# A nanobody against a RelE/ParE family toxin

A tryptophan on a helix lay in the middle of this site, with hydrophobic side chains beside it and lysines and acidic residues around the rim. It belonged to the target, a type II toxin-antitoxin system RelE/ParE family toxin from unclassified Candidatus Micrarchaeota. Every structure and binding outcome here came from computation, and none from experiment.

Target sequence: MYGIEFDSAWDRYFEKLAPDIQKRIWKKILRIKDGLPGRHLHYGIDYFVEEVGQYRVCYKSFEVKKVRRLYFVGDHKEYEKWMRGL

Starting nanobody (VHH): QVQLQESGGGLVQAGESLRLSCAASGGIDGVYALGWFRQAPGKEREFVASIFYLNGKTYAMDFVKGRFTISRDNSKNTLYLQMNSLKPEDTAVYYCAALREPSRVYSPDEYDYWGQGTQVTVSS

Predicted structure:
């Protein structure tokens, strides 16, 4: 089980989601907290990505500290925009 | 199932302090937020303060800012409300509540689980 942190920009992404989507994302966050095996984002970038329908949740996993930090959530178009700014 | 039990209420004089406790059990790890509400006789239940379970961020109403502090002890699954500089208008039954899924933390209608309440009476 991991500690969960939220990047300072997280609320900006999460708060604009529809309520039913927020609940689905929340359930995925609880699985991430429980140690859901993550898929690395491509290009050697040190992010993990999880899918919820058309939405993507991006986080980093710090195994020594046992912390996962959530950076982004958004639909497919927002995700591609976010990735381009990395 | 989340179960909530308040304690620490009582009769105090204006200007004094009280610390309310809320013991939480039965799956608290899955909640989005914990909150304190209060209800004076003949009035609706009103939001006092909340704490987001996973990151510990807090939100409190302006009428209590600087006087009341919400906090949590993760090791004991206990929610606290430290109430300083109490006024007669703070007299109410105080409830702790749990919000399982993301929603408006200030709205009592959104909360899924409630304690039985603890009476706080502030005399002048």
């Amino acid at each position: 089980m991991y500690g969960i942190e939220f990047d300072s920009a997280w609320d900006r992404y999460f708060e604009k989601l529809a309520p039913d989507i927020q609940k689905r994302i929340w359930k995925k966050i609880l699985r991430i907290k429980d140690g859901l095996p993550g898929r690395h984002l491509h290009y050697g970038i040190d992010y993990f990505v999880e899918e919820v329908g058309q939405y993507r949740v991006c986080y980093k996993s710090f195994e020594v500290k046992k912390v996962r930090r959530l950076y982004f959530v958004g639909d497919h178009k927002e995700y591609e925009k976010w990735m381009r700014g990395l | 199932q989340v179960q909530l039990q308040e304690s620490g209420g009582g009769l105090v004089q204006a200007g004094e302090s009280l610390r309310l406790s809320c013991a939480a059990s039965g799956g608290i790890d899955g909640v989005y937020a914990l909150g304190w509400f209060r209800q004076a006789p003949g009035k609706e239940r009103e939001f006092v303060a909340s704490i987001f379970y996973l990151n510990g961020k807090t939100y409190a109403m302006d009428f209590v800012k600087g006087r009341f502090t919400i906090s949590r002890d993760n090791s004991k699954n206990t929610l606290y409300l430290q109430m300083n500089s109490l006024k007669p208008e703070d007299t109410a039954v105080y409830y702790c509540a749990a919000l399982r899924e993301p929603s408006r933390v200030y709205s009592p209608d959104e909360y899924d689980y409630w304690g039985q309440g603890t009476q706080v009476t502030v005399s002048s």

Residues are numbered sequentially along each chain, not by an antibody scheme. Each variant made one swap in the working design, the best so far, and was compared with it.

## Tyr32 to Asp

The binder's Tyr32, in CDR1, rested against target Trp26. With Asp in its place, the variant ranked far worse. No bound pose could be modelled reliably. The swap probably failed because it traded a broad aromatic surface for a short, charged group that is costly to bury beside a tryptophan.

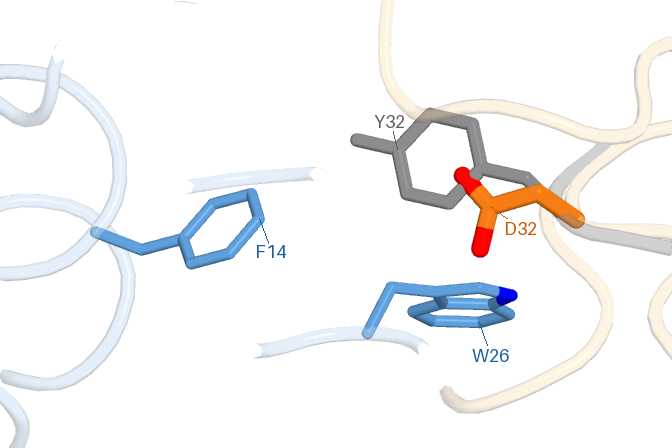
Tyr32 to Asp laid onto the earlier design's pose, with the old side chain gray, the new one orange and target Phe14 and Trp26 blue. Only one of the repeated predictions is pictured each time, with dashes for its possible hydrogen bonds; only those that persist from model to model count as bonds in the text.

## Arg100 to Lys

Arg100, in the binder's CDR3, only grazed target Trp26. Swapping it for Lys left predicted binding essentially unchanged, and Arg stayed. Lys made the same marginal contact, which suggested that the guanidinium group had no special role.

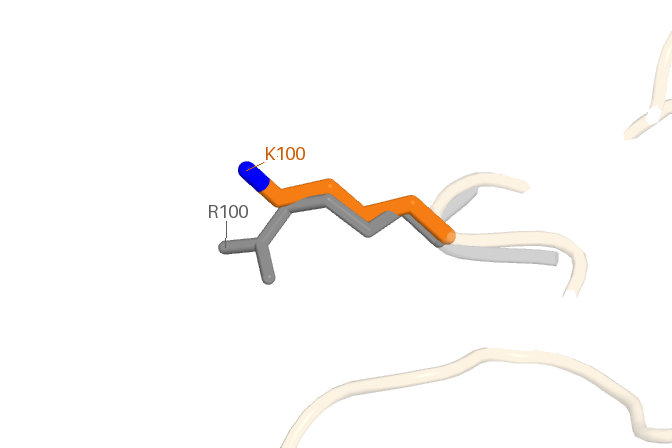
Arg100 to Lys, with no target residue near enough to draw.

## Gly30 to Leu

In CDR1, the binder's Gly30 brushed target Trp26 and Leu30. The Leu variant was predicted to bind worse. Its placement was uncertain, so contacts could not explain the result, but a bulky nonpolar group seemed unhelpful even with a target leucine nearby.

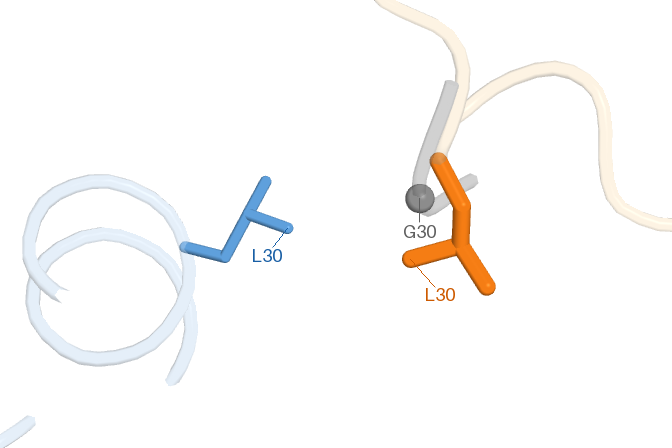
Binder Gly30 to Leu, beside target Leu30.

## Thr58 to Ile

The binder's Thr58, in CDR2, had no consistent contact with the target. The Ile variant ranked about the same and was not kept. Ile did not engage the target either, so this position probably lay outside the interface.

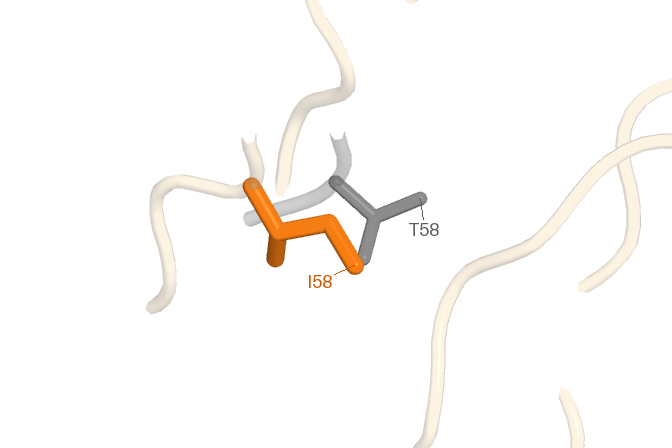
Thr58 to Ile, with no target residue within drawing range.

## Leu54 to Ser

Leu54, in the binder's CDR2, nestled among target Ile4, Phe6, Trp26 and Lys33. Ser greatly reduced predicted binding and left no dependable pose. A small hydroxyl side chain presumably could not cover this largely hydrophobic patch between strand and helix.

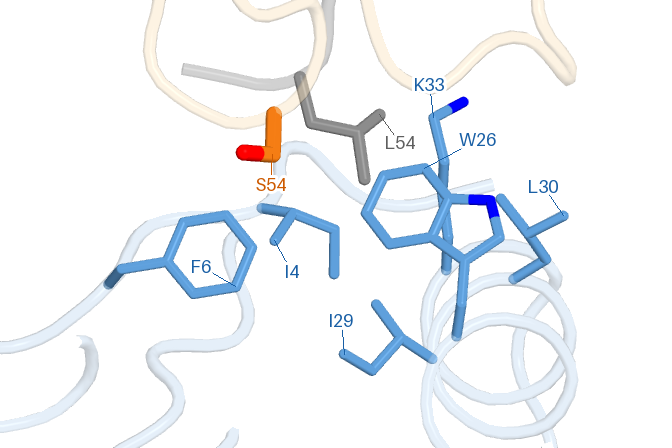
Leu54 to Ser laid onto the earlier design's pose, with target Ile4, Phe6, Trp26, Ile29, Leu30 and Lys33.

## Asn55 to Ile

The binder's Asn55, also in CDR2, lay against target Phe6. With Ile there, predicted binding was about the same, and Asn was retained. Ile still touched Phe6, while binder Leu54 lost its contact with that ring. The extra hydrophobic surface may have merely redistributed the packing.

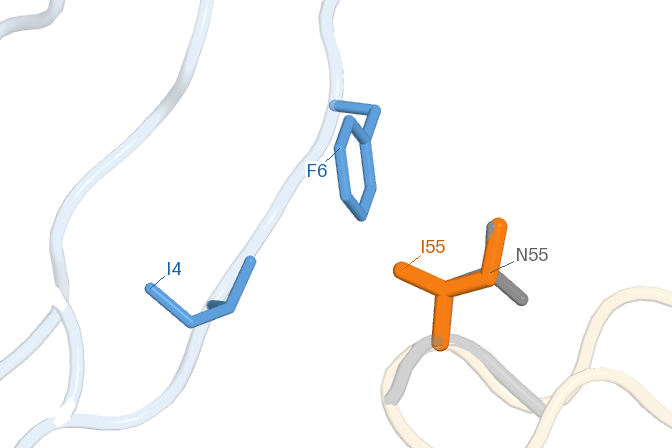
Asn55 to Ile, near target Ile4 and Phe6.

## Tyr32 to Leu

This swap put Leu in place of binder Tyr32, the CDR1 neighbor of target Trp26. The variant ranked far worse and could not be placed with confidence. Hydrophobicity alone was apparently insufficient, perhaps because a branched side chain could not reproduce the reach and flat face of the ring.

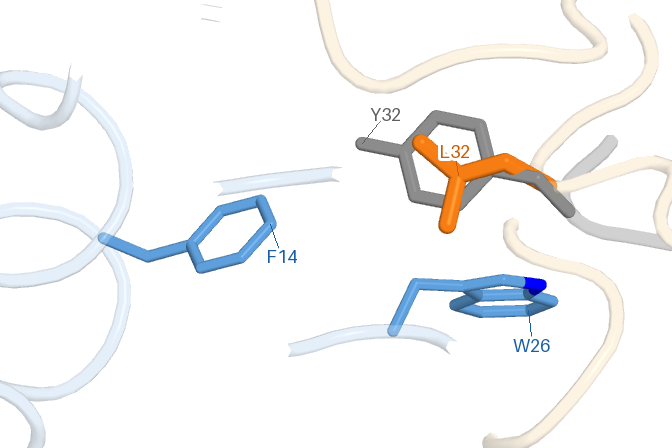
Tyr32 to Leu, with target Phe14 and Trp26.

## Glu101 to Arg

Glu101, in the binder's CDR3, leaned on target Lys23 and formed a salt bridge with Lys27. The Arg variant was predicted to bind far worse, and no convincing complex emerged. Reversing the charge likely replaced attraction to these lysines with repulsion.

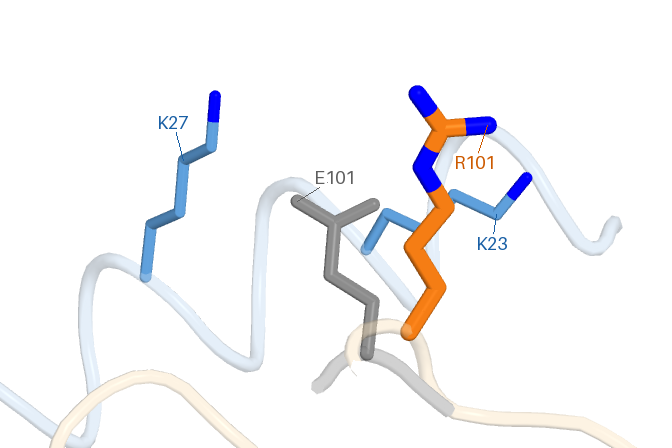
Glu101 to Arg, with target Lys23 and Lys27.

## Tyr32 to Pro

Here Pro replaced the binder's Tyr32 and the ring it presented to target Trp26. Predicted binding was sharply reduced, with the pose left unresolved. Besides removing the aromatic surface, proline restricts the backbone and may have distorted CDR1.

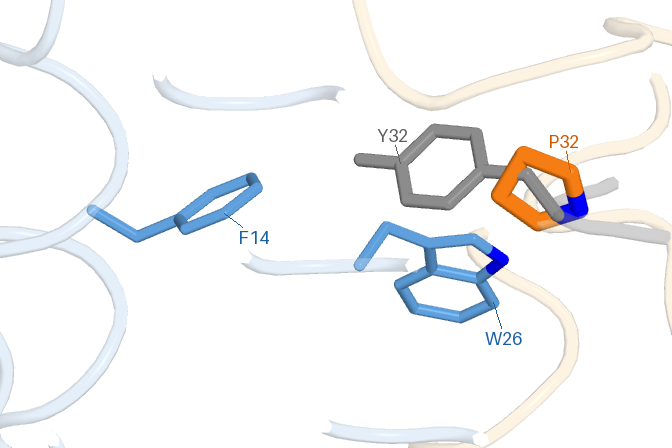
Tyr32 to Pro, beside target Phe14 and Trp26.

## Pro102 to Gly

The binder's Pro102, in CDR3, fitted against target Phe14, Gln22, Lys23 and Trp26. With Gly, the variant ranked far worse and had no trustworthy pose. The swap probably both emptied this niche and loosened a loop that proline had stiffened.

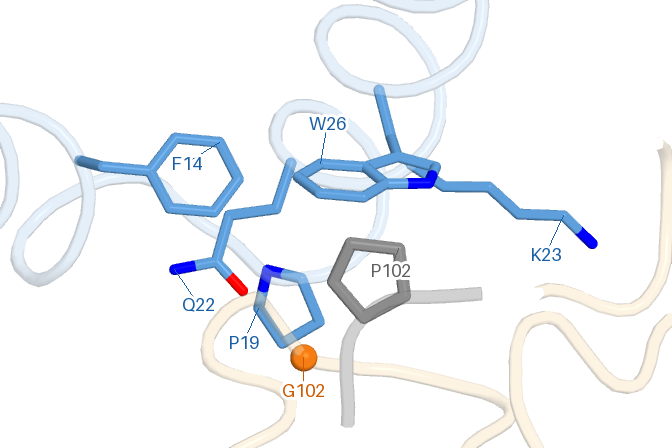
Pro102 to Gly, among target Phe14, Pro19, Gln22, Lys23 and Trp26.

## Glu101 to Asp

Asp replaced binder Glu101, which touched target Lys23 and paired with Lys27. The variant was predicted to bind worse, and its position on the target was unclear. Asp keeps the charge but is one carbon shorter, so reach seemed to matter too.

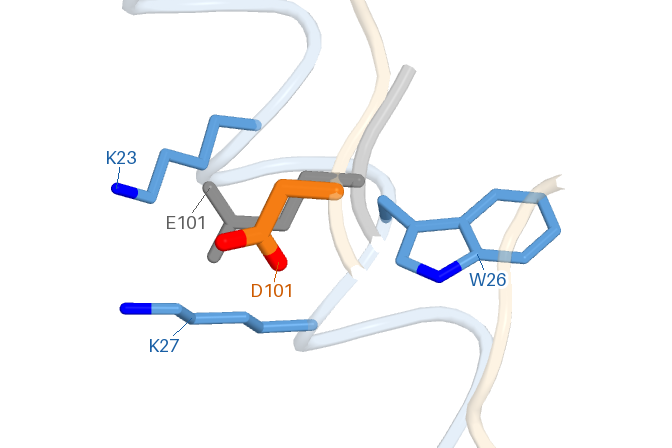
Glu101 to Asp, with target Lys23, Trp26 and Lys27.

## Pro102 to His

The binder's Pro102, seated among target Phe14, Gln22, Lys23 and Trp26, was swapped for His. Predicted binding was greatly reduced, again without a reliable pose. With both a smaller and a larger residue faring badly, proline's compact shape or fixed backbone was the likely requirement.

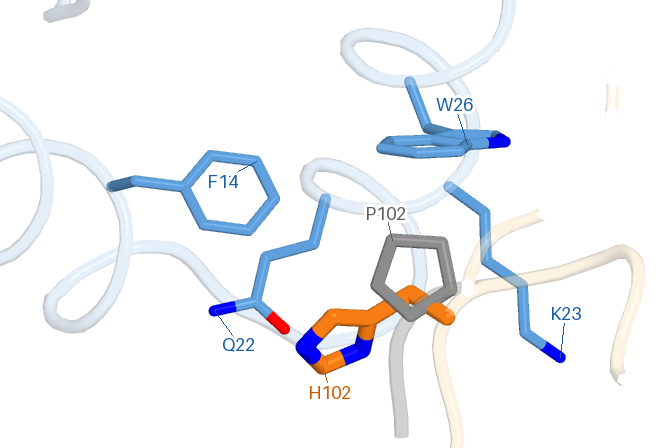
Pro102 to His, among target Phe14, Gln22, Lys23 and Trp26.

## Glu101 to Gly

This variant put Gly at binder position 101, where Glu met target Lys23 and Lys27. It ranked far worse and gave no well-defined complex. The milder loss with Asp suggested that a negative charge was worth something here, although glycine's flexibility may also have hurt.

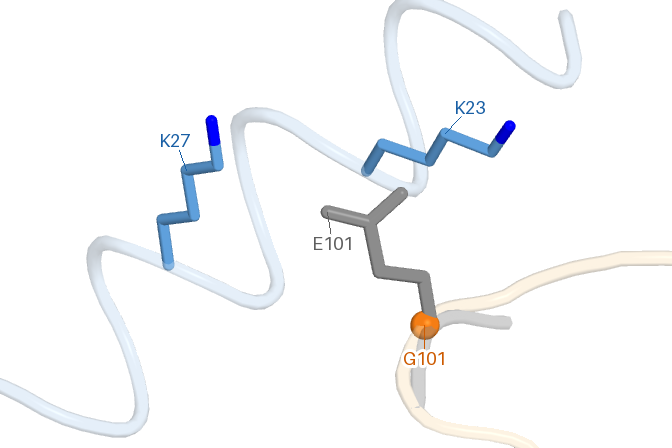
Glu101 to Gly, near target Lys23 and Lys27.

## Arg100 to Gln

Gln replaced binder Arg100, which lightly touched target Trp26. The variant ranked about level, so the starting sequence remained the working design. Gln kept the glancing contact, while binder Leu54 no longer met target Ile4. A positive charge appeared dispensable at position 100.

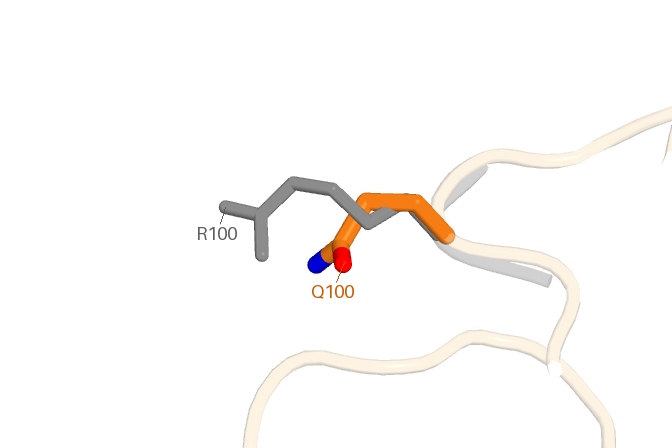
Arg100 to Gln, with no target residue close enough to show.

## Gly30 to Arg

The binder's Gly30, in faint contact with target Trp26 and Leu30, was swapped for Arg. This variant ranked better and became the working design. Arg30 lay along target Leu30 and formed a salt bridge with target Asp34. Its hydrocarbon stem and charged tip probably suited this mixed surface in a way that the wholly nonpolar Leu had not.

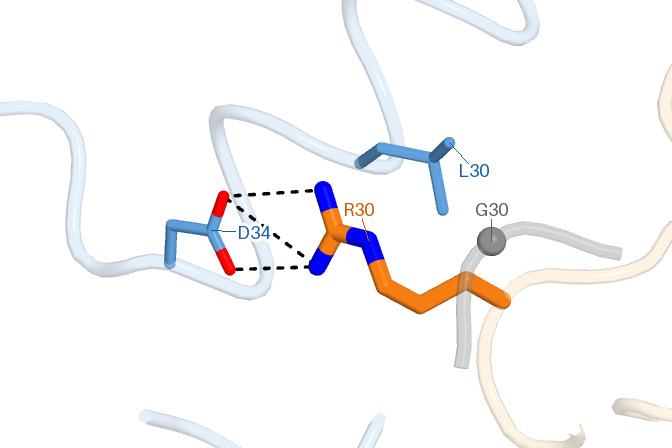
Binder Gly30 to Arg, with target Leu30 and Asp34.

## Asn55 to Arg

In the design now carrying Arg30, Arg replaced binder Asn55, which touched target Phe6. Predicted binding improved, and this swap was carried forward too. Arg55 kept the Phe6 contact and added salt bridges to target Asp11 and Glu15, a likely reason it helped where Ile had not. Elsewhere, binder Asp29 gained packing and a salt bridge with target Lys33, so part of the benefit may have been indirect.

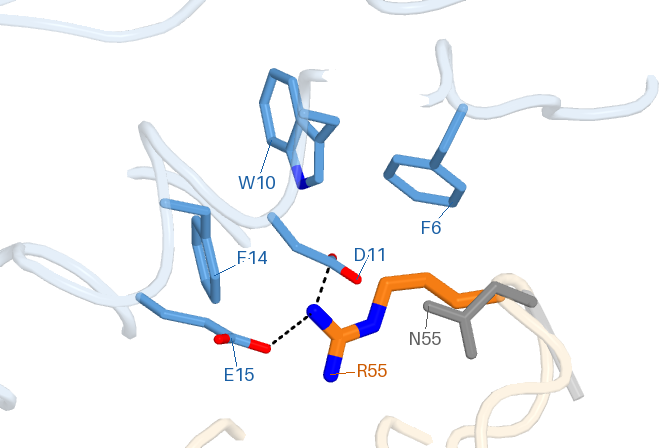
Asn55 to Arg, with target Phe6, Trp10, Asp11, Phe14 and Glu15.

## Arg30 to Ile

The binder's Arg30 rested on target Leu30 and paired with Asp34. With Ile there, the variant was predicted to bind far worse. Ile still touched target Leu30, but the salt bridge was gone, and binder Asp29 no longer packed against target Lys33. Together with the Leu variant, this pointed to the charged tip as arginine's main contribution.

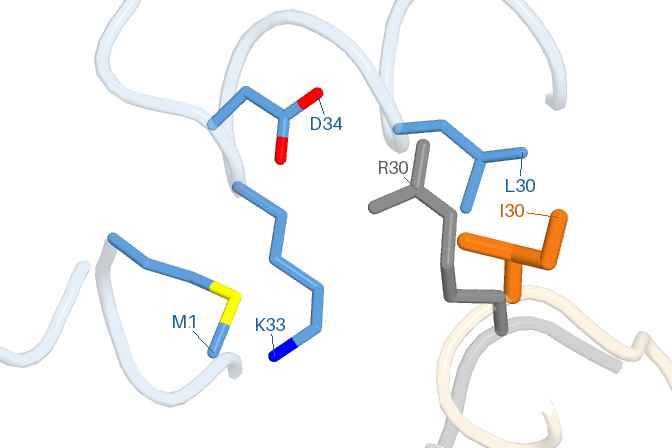
Binder Arg30 to Ile, with target Met1, Leu30, Lys33 and Asp34.

## Tyr32 to Arg

In the working design, binder Tyr32 contacted both Phe14 and Trp26 of the target. The Arg variant ranked far worse and could not be positioned reliably. A flexible, charged side chain was probably a poor substitute for a ring beside these two aromatics.

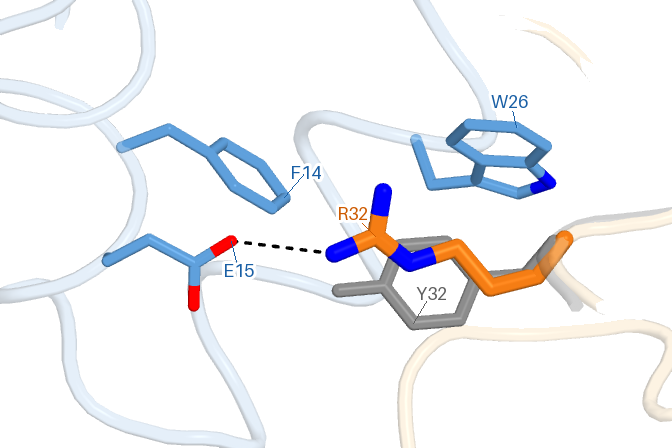
Tyr32 to Arg, with target Phe14, Glu15 and Trp26.

## The final design: Gly30 to Arg and Asn55 to Arg

The best design carried Gly30 to Arg and Asn55 to Arg. It ranked far better than the start, although its interface was predicted with only moderate confidence.

Final sequence: QVQLQESGGGLVQAGESLRLSCAASGGIDRVYALGWFRQAPGKEREFVASIFYLRGKTYAMDFVKGRFTISRDNSKNTLYLQMNSLKPEDTAVYYCAALREPSRVYSPDEYDYWGQGTQVTVSS

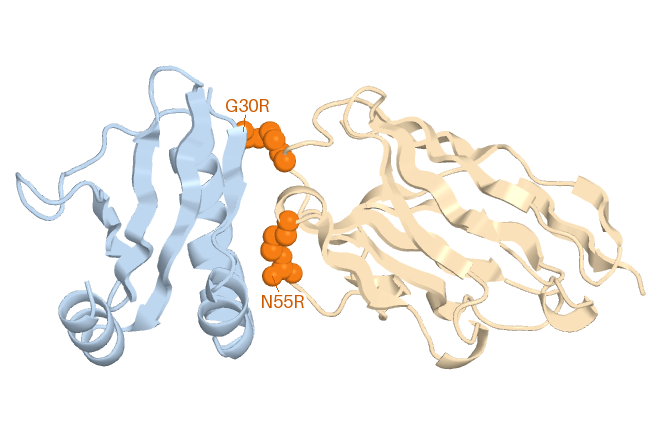
The whole final complex, with the target pale blue, the binder pale orange and the changed side chains, Arg30 and Arg55, as orange spheres.

## What the predictions favored

The predictions favored a closely fitted core around target Trp26. The binder supplied Tyr32 against Phe14 and Trp26, Leu54 against Ile4, Phe6 and Trp26, and Pro102 against Phe14, Gln22, Lys23 and Trp26. Every swap tried at these positions ranked far worse, so the apparent needs were an aromatic ring at 32, a sizeable hydrophobic side chain at 54 and proline at 102. Other aromatics at 32 and other hydrophobic residues at 54 went untested.

Around that core, predicted gains came from matching the target's charges with long side chains. Binder Arg30 reached target Asp34, binder Arg55 and Lys57 paired with target Asp11 and Glu15, and binder Asp29 met target Lys33. Glu was preferred at binder position 101, though it was tested only in the starting design and its lysine contacts were not among those of the final model.

Binder positions 58 and 100 tolerated the swaps tried but gained nothing. In the final model, Arg100 made a backbone hydrogen bond to target Trp26, which may explain why its side chain mattered little. The predictions argued against charged or aliphatic replacements for Tyr32, a small polar residue at 54, replacing Pro102, shortening or reversing the acid at 101, and putting purely nonpolar bulk at 30.